Mutating an antibody against an S4 domain protein

An arginine in a surface loop of the target lay at the center of the binding site, within reach of both antibody chains. The target was an RNA-binding S4 domain-containing protein from Acetobacteraceae, and the binder was an antibody Fv. All structures and binding effects described here came from computation rather than measurement.

Target sequence: MSDYQRLDQWLYYARVAKTRSLCAAIVSKGRIRINRQVTDKPHAKLRVGDVLTLPLRPQEPIRVWRIAELGCRRGPAAEASQLYEIIQEE

Starting heavy and light chains: VH: EVQLVQSGAEVKKPGESLKISCKGSGYTFTSYWIGWVRQMPGKGLEWMGLINPDESIARYSPSFQGQVTISADKSITTAYLQWSSLKASDTAMYYCARVPRGDGSVIYDLWGQGTLVTVSS VL: DIVMTQTPLSSPVTLGQPASISCRSSQSVLNSDGKNYLSWLQQRPGQPPRLLIYEASNRASGVPDRFSGSGAGTDFTLKISRVEAEDVGVYYCMQSDYRPETFGGGTKVEIK

The two are predicted to dock like this:
């Protein structure tokens, strides 16, 4: 098992957006933080234990997730929720 | 013809290693994930894990994590299940099954014929 | 893990009569997309499992229409309208909504 996964691929498996391309577009807009640091690189390496902050816009709920697993497939929504642990919500 | 063909029956001793195979044919191998299921003699079915053969990413049931290795070689359309040190309790029938790659659908639509593994002193 | 409970454990049935098998999950397998991630498998004596029903109620290709699935959420039923000799075997429900995938304990259908 690889110890990291591309951020855009992980977001796709976690069902953050409908397509990998949309996930990459979200990342490119600079709305995502990994361990409190903003990234705009869809290929950024994501590891189990990292803390992901989504989204950064003021009118949307801020989600803070700890990465629990790297993804293997885009399965049902319930399976996708197993990839992360919710730390806090606003 | 679309099929999953598994390697033949194995008779082994405790402590020996083993790698069994599941070869897919007649379809685009990387358009499917491959899962492995154990059936102990006279018992029901147990999900062991699955692999995304295109990315070589495996996921395991907690009961099997660290007990087996699931791998694939997409160039020969084959998935594998491997033990580094067999135990008598590994005696069982092992099935592979495929799942179409899709958005949210999880359907085990084709099953291999099974590989009987017997581990005894 | 989602625990899948099947009843009965054994279902002896007179040839040509109906059979009904129940499966209950410890938590809902109904997702926000409106699908129940519940499958039924048939395992004839000496054979590998075979997919009968997926997403609770859809028959897989080649499965006779005497097999039907119903239910939602936590309670599911497989019905065989008229049992034939070839239907002898063990039937399993399987959830694939939440990893790990889990199976019911199986229901043996046999001709009495």

Residues were numbered sequentially along each chain, with the binder's marked heavy or light. At the start, that arginine, target Arg73, lay against heavy Trp33 and Val106 and formed a salt bridge with light Glu101. Each candidate was made from, and compared with, the best design so far, called the parent sequence.

The first candidate carried light R99Y in CDR-L3. Light Arg99 formed salt bridges with target Glu69 and Glu79, packed against Glu79, and hydrogen-bonded through its backbone to target Gln82. As I read the prediction, R99Y was a loss for binding. The tyrosine could not be placed reliably, so its contacts offered no explanation.

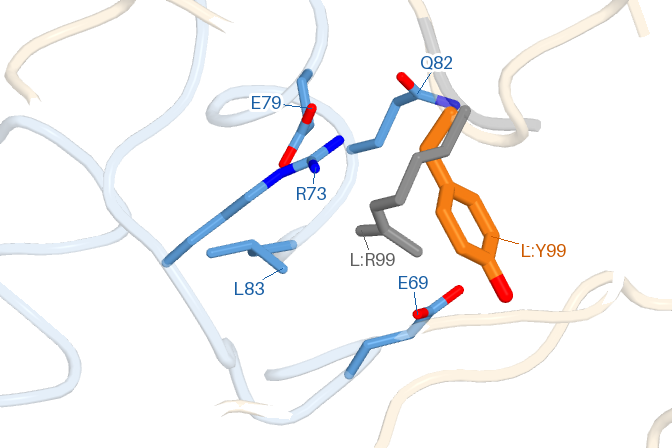
Light R99Y, with the old side chain gray, the new one orange, and target Glu69, Arg73, Glu79, Gln82 and Leu83 blue. Throughout, dashed lines are the polar contacts of just the one model drawn; a bond that most other predictions lack is treated as absent in the text.

Light R99L replaced the same salt-bridging arginine with leucine. In terms of predicted binding, it made the antibody superior to the parent sequence, and it was carried forward. Leucine kept the packing on target Glu79 and the backbone bond to Gln82. Heavy Arg59 gained packing on target Glu69 but lost its bond to the Leu70 backbone, and light Glu101 now lay near the like charge of target Glu79. A compact hydrophobic fit apparently outweighed these costs and the missing salt bridges.

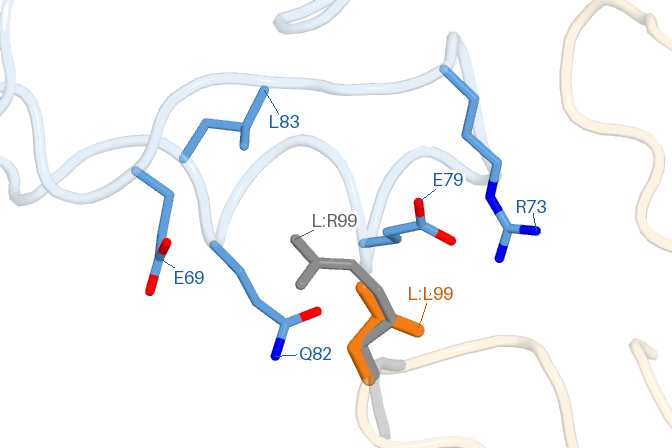
Light R99L beside target Glu69, Glu79 and Gln82.

Light L99N put a polar amide in place of the leucine resting on target Glu79. The variant was predicted to bind worse. The antibody adopted a different pose, in which the asparagine only grazed target Gln37. Since asparagine is close to leucine in size, nonpolar character probably mattered here.

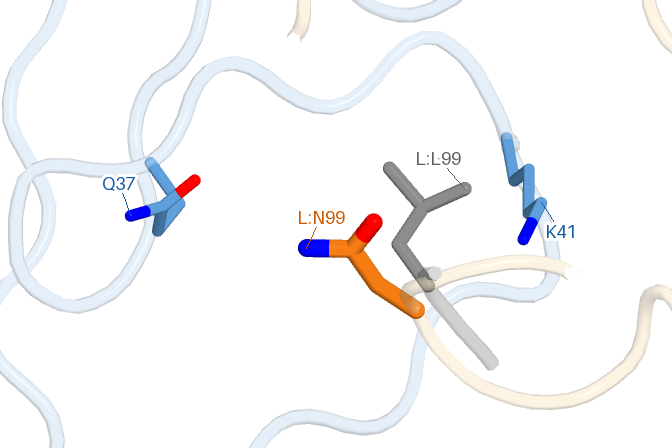
Light L99N near target Gln37 and Lys41, with the old binder superimposed on the new pose.

Light N31E altered a CDR-L1 asparagine that lay against target Pro76 and Ala77 and hydrogen-bonded to the Ala77 backbone. The modelled complex was likely tighter than with the parent sequence, and the mutation was kept. Glutamate preserved the packing and bonded to the backbone of target Ala78 instead. These alanines begin a helix, where exposed backbone NH groups tend to welcome a negative charge, which may explain the gain.

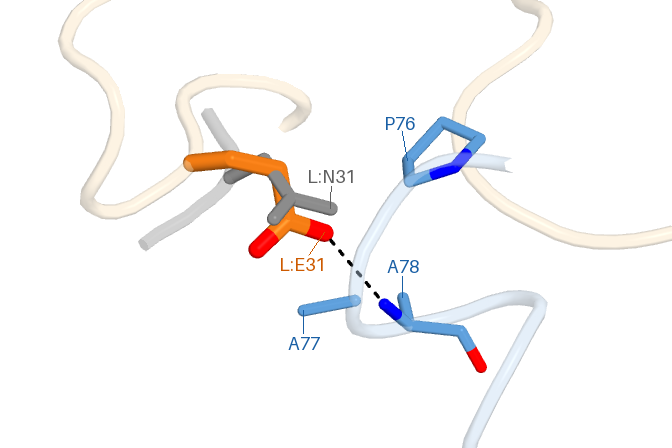
Light N31E beside target Pro76, Ala77 and Ala78.

Heavy G104I added a branched side chain in CDR-H3, where the glycine made a main-chain hydrogen bond with the backbone of target Arg74. Judged by the prediction, it was a large loss for binding. Isoleucine packed against target Arg74 and Gly75, but the hydrogen bond vanished, and heavy Asp103 lost its packing on target Arg74 and its salt bridges to Arg15 and Arg74. Glycine probably allowed a close approach or loop shape that isoleucine could not.

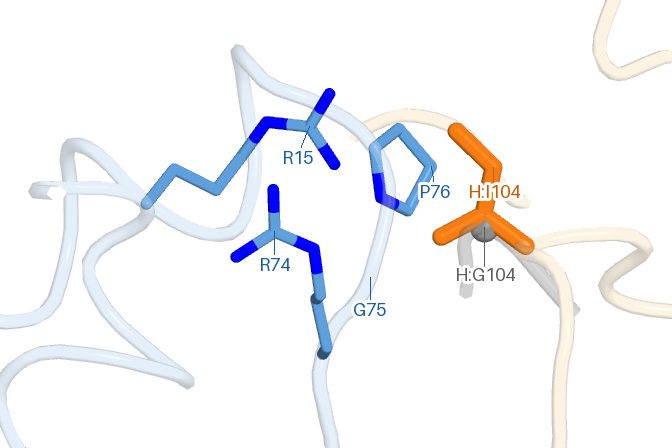
Heavy G104I with target Arg15, Arg74, Gly75 and Pro76.

Heavy L50Q changed a CDR-H2 leucine that sat against target Cys72 and Arg73. In computed binding, this left the antibody far inferior to the parent sequence. No dependable pose emerged, so the cause remained uncertain, although burying a polar amide without hydrogen-bond partners is generally costly.

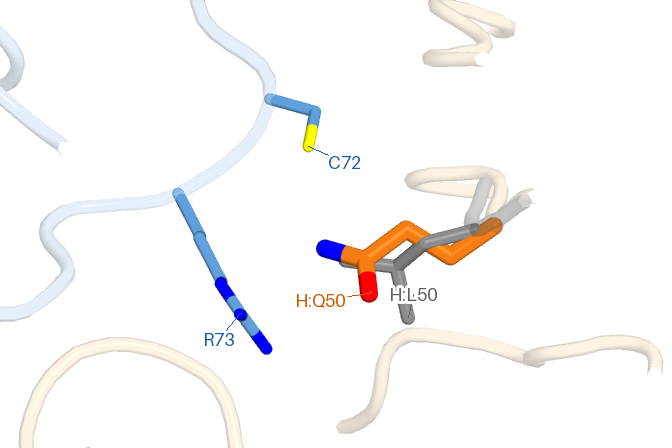
Heavy L50Q near target Cys72 and Arg73, with the variant superimposed on the earlier pose.

Heavy W33D exchanged a large CDR-H1 aromatic for a small acid. The tryptophan packed against target Arg73 and hydrogen-bonded to the Cys72 backbone. The variant was predicted to bind far better and became the parent sequence. Aspartate itself scarcely reached either residue, but heavy Arg101 now packed on target Arg73, and heavy Ser56 gained a backbone-to-backbone bond with target Ser2. Removing the bulky ring may have let the neighboring loops settle, and a negative charge near the target's arginine may also have helped.

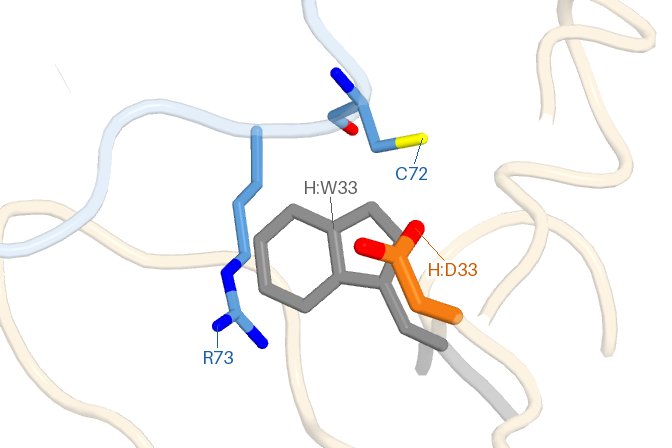
Heavy W33D beside target Cys72 and Arg73.

Heavy R101Y replaced the CDR-H3 arginine that now leaned on target Arg73. The resulting complex was expected to be much looser than that of the parent sequence. Tyrosine still met Arg73, but heavy Asp103 lost its salt bridges to target Arg15 and Arg74, along with its packing on Arg74. As with heavy G104I, the damage seemed to come from disturbing a neighbor in the loop.

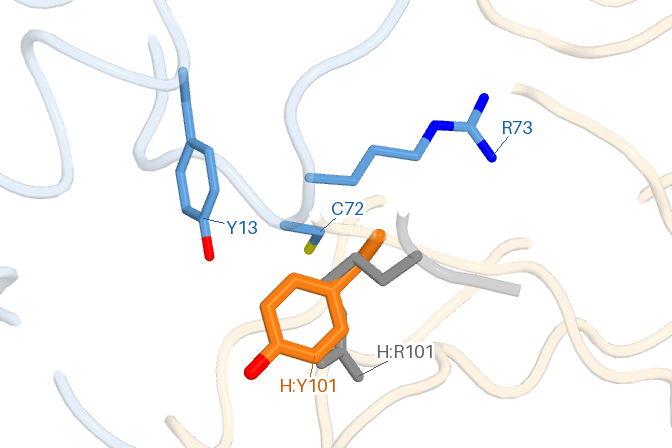
Heavy R101Y with target Tyr13, Cys72 and Arg73.

Heavy I51T changed a CDR-H2 residue in only marginal contact with target Cys72. On my reading, it was a non-event for predicted binding, and the parent sequence stayed. Threonine was similarly peripheral. Heavy Glu55 gained packing on target Gln9 and Tyr13, and heavy Ser56 on target Met1, but these additions apparently counted for little.

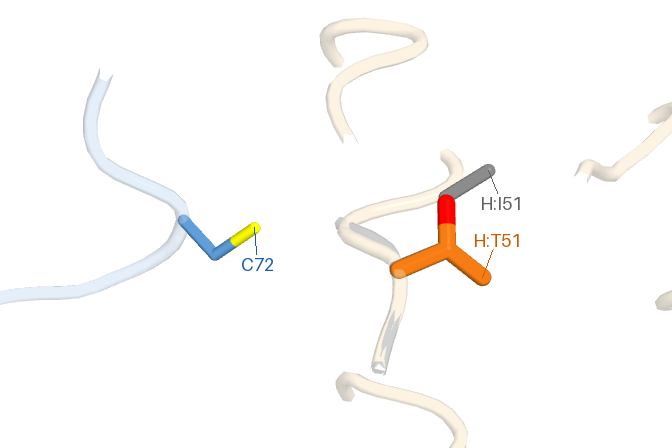
Heavy I51T near target Cys72.

Heavy V99Y enlarged a CDR-H3 valine that just brushed target Arg73. For modelled binding, the candidate was far inferior to the parent sequence. Tyrosine packed against Arg73, but heavy Gly104 lost its backbone bond to target Arg74, and heavy Val106 came away from target Arg73 and Pro76. The ring presumably made its own contact by pushing other parts of the loop aside.

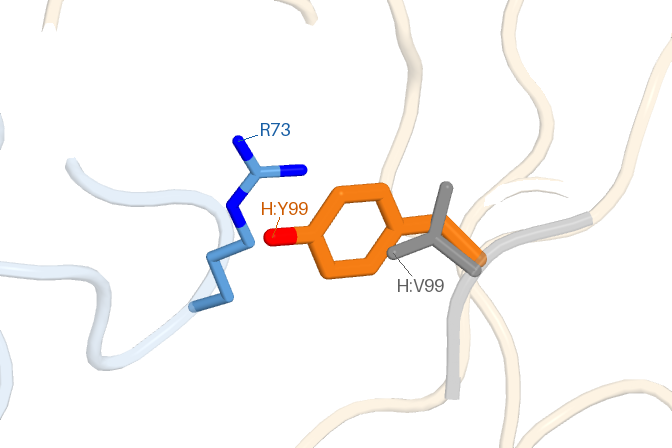
Heavy V99Y beside target Arg73.

Heavy I57K placed a positive charge in CDR-H2, where isoleucine rested on target Gln5 and Leu70. The variant was computed to bind about as well and was not retained. Lysine kept that packing and added a salt bridge to target Asp3 and a hydrogen bond to the Tyr4 backbone, while heavy Glu55 gained packing on target Tyr13. Heavy Ser56, however, lost its bond to target Ser2, so gains and losses may have cancelled.

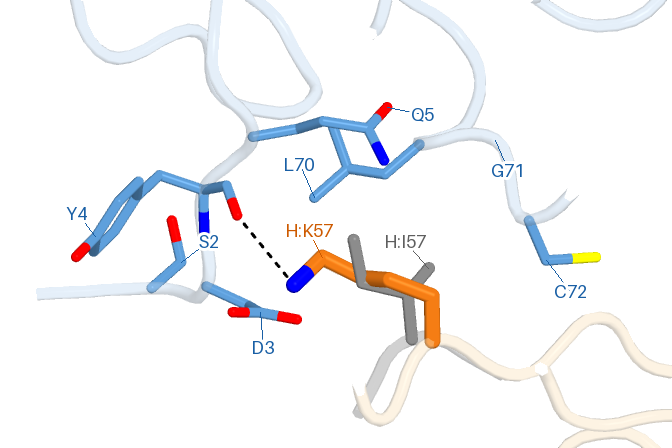
Heavy I57K among target Ser2, Asp3, Tyr4, Gln5 and Leu70.

Light Y37V shrank a CDR-L1 side chain that lay on target Pro76. The predicted complex was likely no different in strength, and the parent sequence stood. Valine still reached the proline, suggesting that a ring was unnecessary. Among the shifts elsewhere, light Glu31 gained a bond to the target Ala77 backbone, while heavy Arg101 lost its packing on target Arg73.

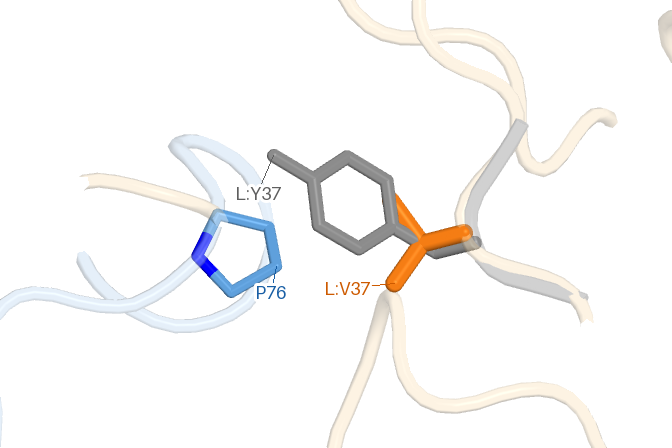
Light Y37V beside target Pro76.

Heavy I57A cut the isoleucine touching target Gln5 and Leu70 back to a methyl group. By the prediction, this was a loss for binding. Alanine contacted target Cys72 instead, and hydrogen bonds from heavy Glu55 to target Gln5 and from heavy Ser56 to target Ser2 disappeared. Because lysine had been tolerated, the position seemed to need enough length to reach target Gln5 and Leu70, rather than isoleucine in particular.

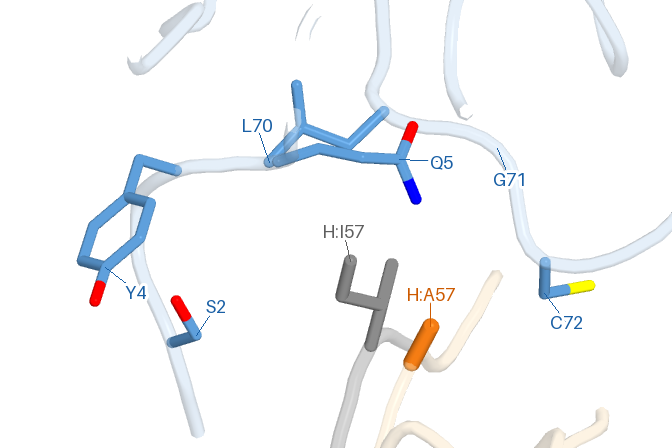
Heavy I57A among target Ser2, Gln5, Leu70 and Cys72.

Light Y98R replaced a CDR-L3 tyrosine that packed against target Ala78 and Gln82. In expected binding, the candidate was on par with the parent sequence and was set aside. Arginine kept the contact with Ala78 alone, which implied that the packing on Gln82 contributed little.

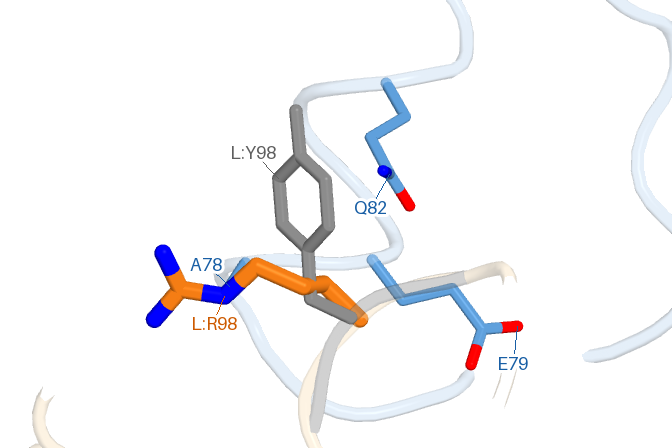
Light Y98R with target Ala78, Glu79 and Gln82.

Heavy S56L changed the CDR-H2 serine whose backbone bonded to that of target Ser2. The variant was predicted to bind about as well, leaving the parent sequence in place. Leucine made the same bond, and a contact through the main chain was probably indifferent to this exchange of side chains.

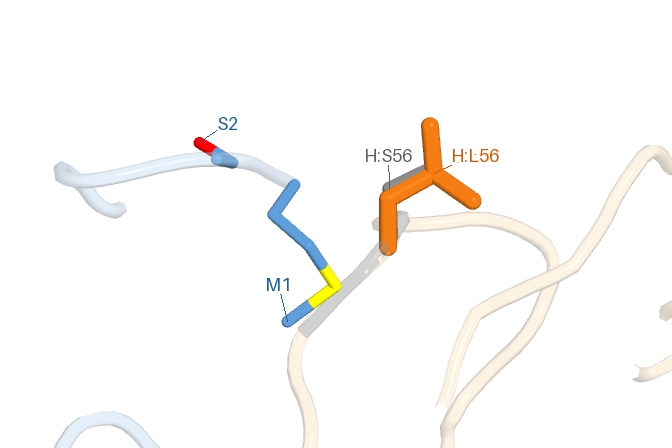
Heavy S56L beside target Met1 and Ser2.

The best design overall combined light R99L, light N31E and heavy W33D. It was predicted to bind far better than the start, and its interface was modelled with confidence.

Final heavy and light chains: VH: EVQLVQSGAEVKKPGESLKISCKGSGYTFTSYDIGWVRQMPGKGLEWMGLINPDESIARYSPSFQGQVTISADKSITTAYLQWSSLKASDTAMYYCARVPRGDGSVIYDLWGQGTLVTVSS VL: DIVMTQTPLSSPVTLGQPASISCRSSQSVLESDGKNYLSWLQQRPGQPPRLLIYEASNRASGVPDRFSGSGAGTDFTLKISRVEAEDVGVYYCMQSDYLPETFGGGTKVEIK

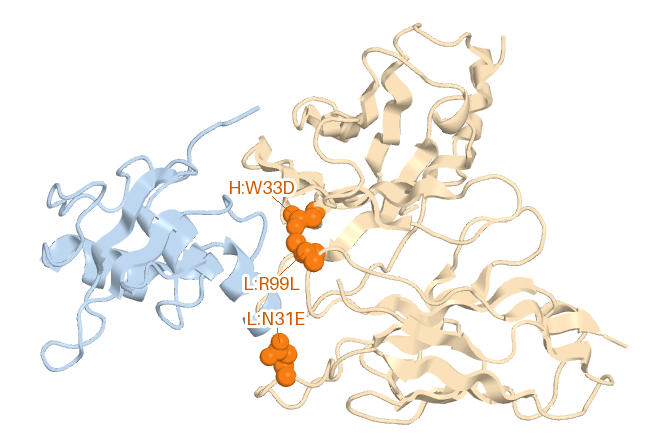
The final complex, with the target pale blue, the binder pale orange, and side chains that differ from the start as orange spheres.

Taken together, the predictions favored a binder that enclosed the target loop from Cys72 to Pro76. At its center they preferred hydrophobic leucine at heavy 50, a small acid over tryptophan at heavy 33, and an undisturbed CDR-H3. In that loop, heavy Arg101 and Val106 lay against target Arg73, heavy Asp103 paired with target Arg15 and Arg74, and heavy Gly104 bonded to the target backbone. Along the adjoining target helix, they favored glutamate at light 31 and a medium-sized aliphatic side chain at light 99. Heavy 57 appeared to need reach, whereas heavy 51 and 56 and light 37 and 98 tolerated the substitutions tried.

The predictions disfavored tyrosine at heavy 99 or 101, a branched residue in place of heavy Gly104, glutamine at heavy 50, alanine at heavy 57, and tyrosine or asparagine at light 99. Above all, they weighed against any new contact that came at the expense of the hold CDR-H3 had on the target's arginines.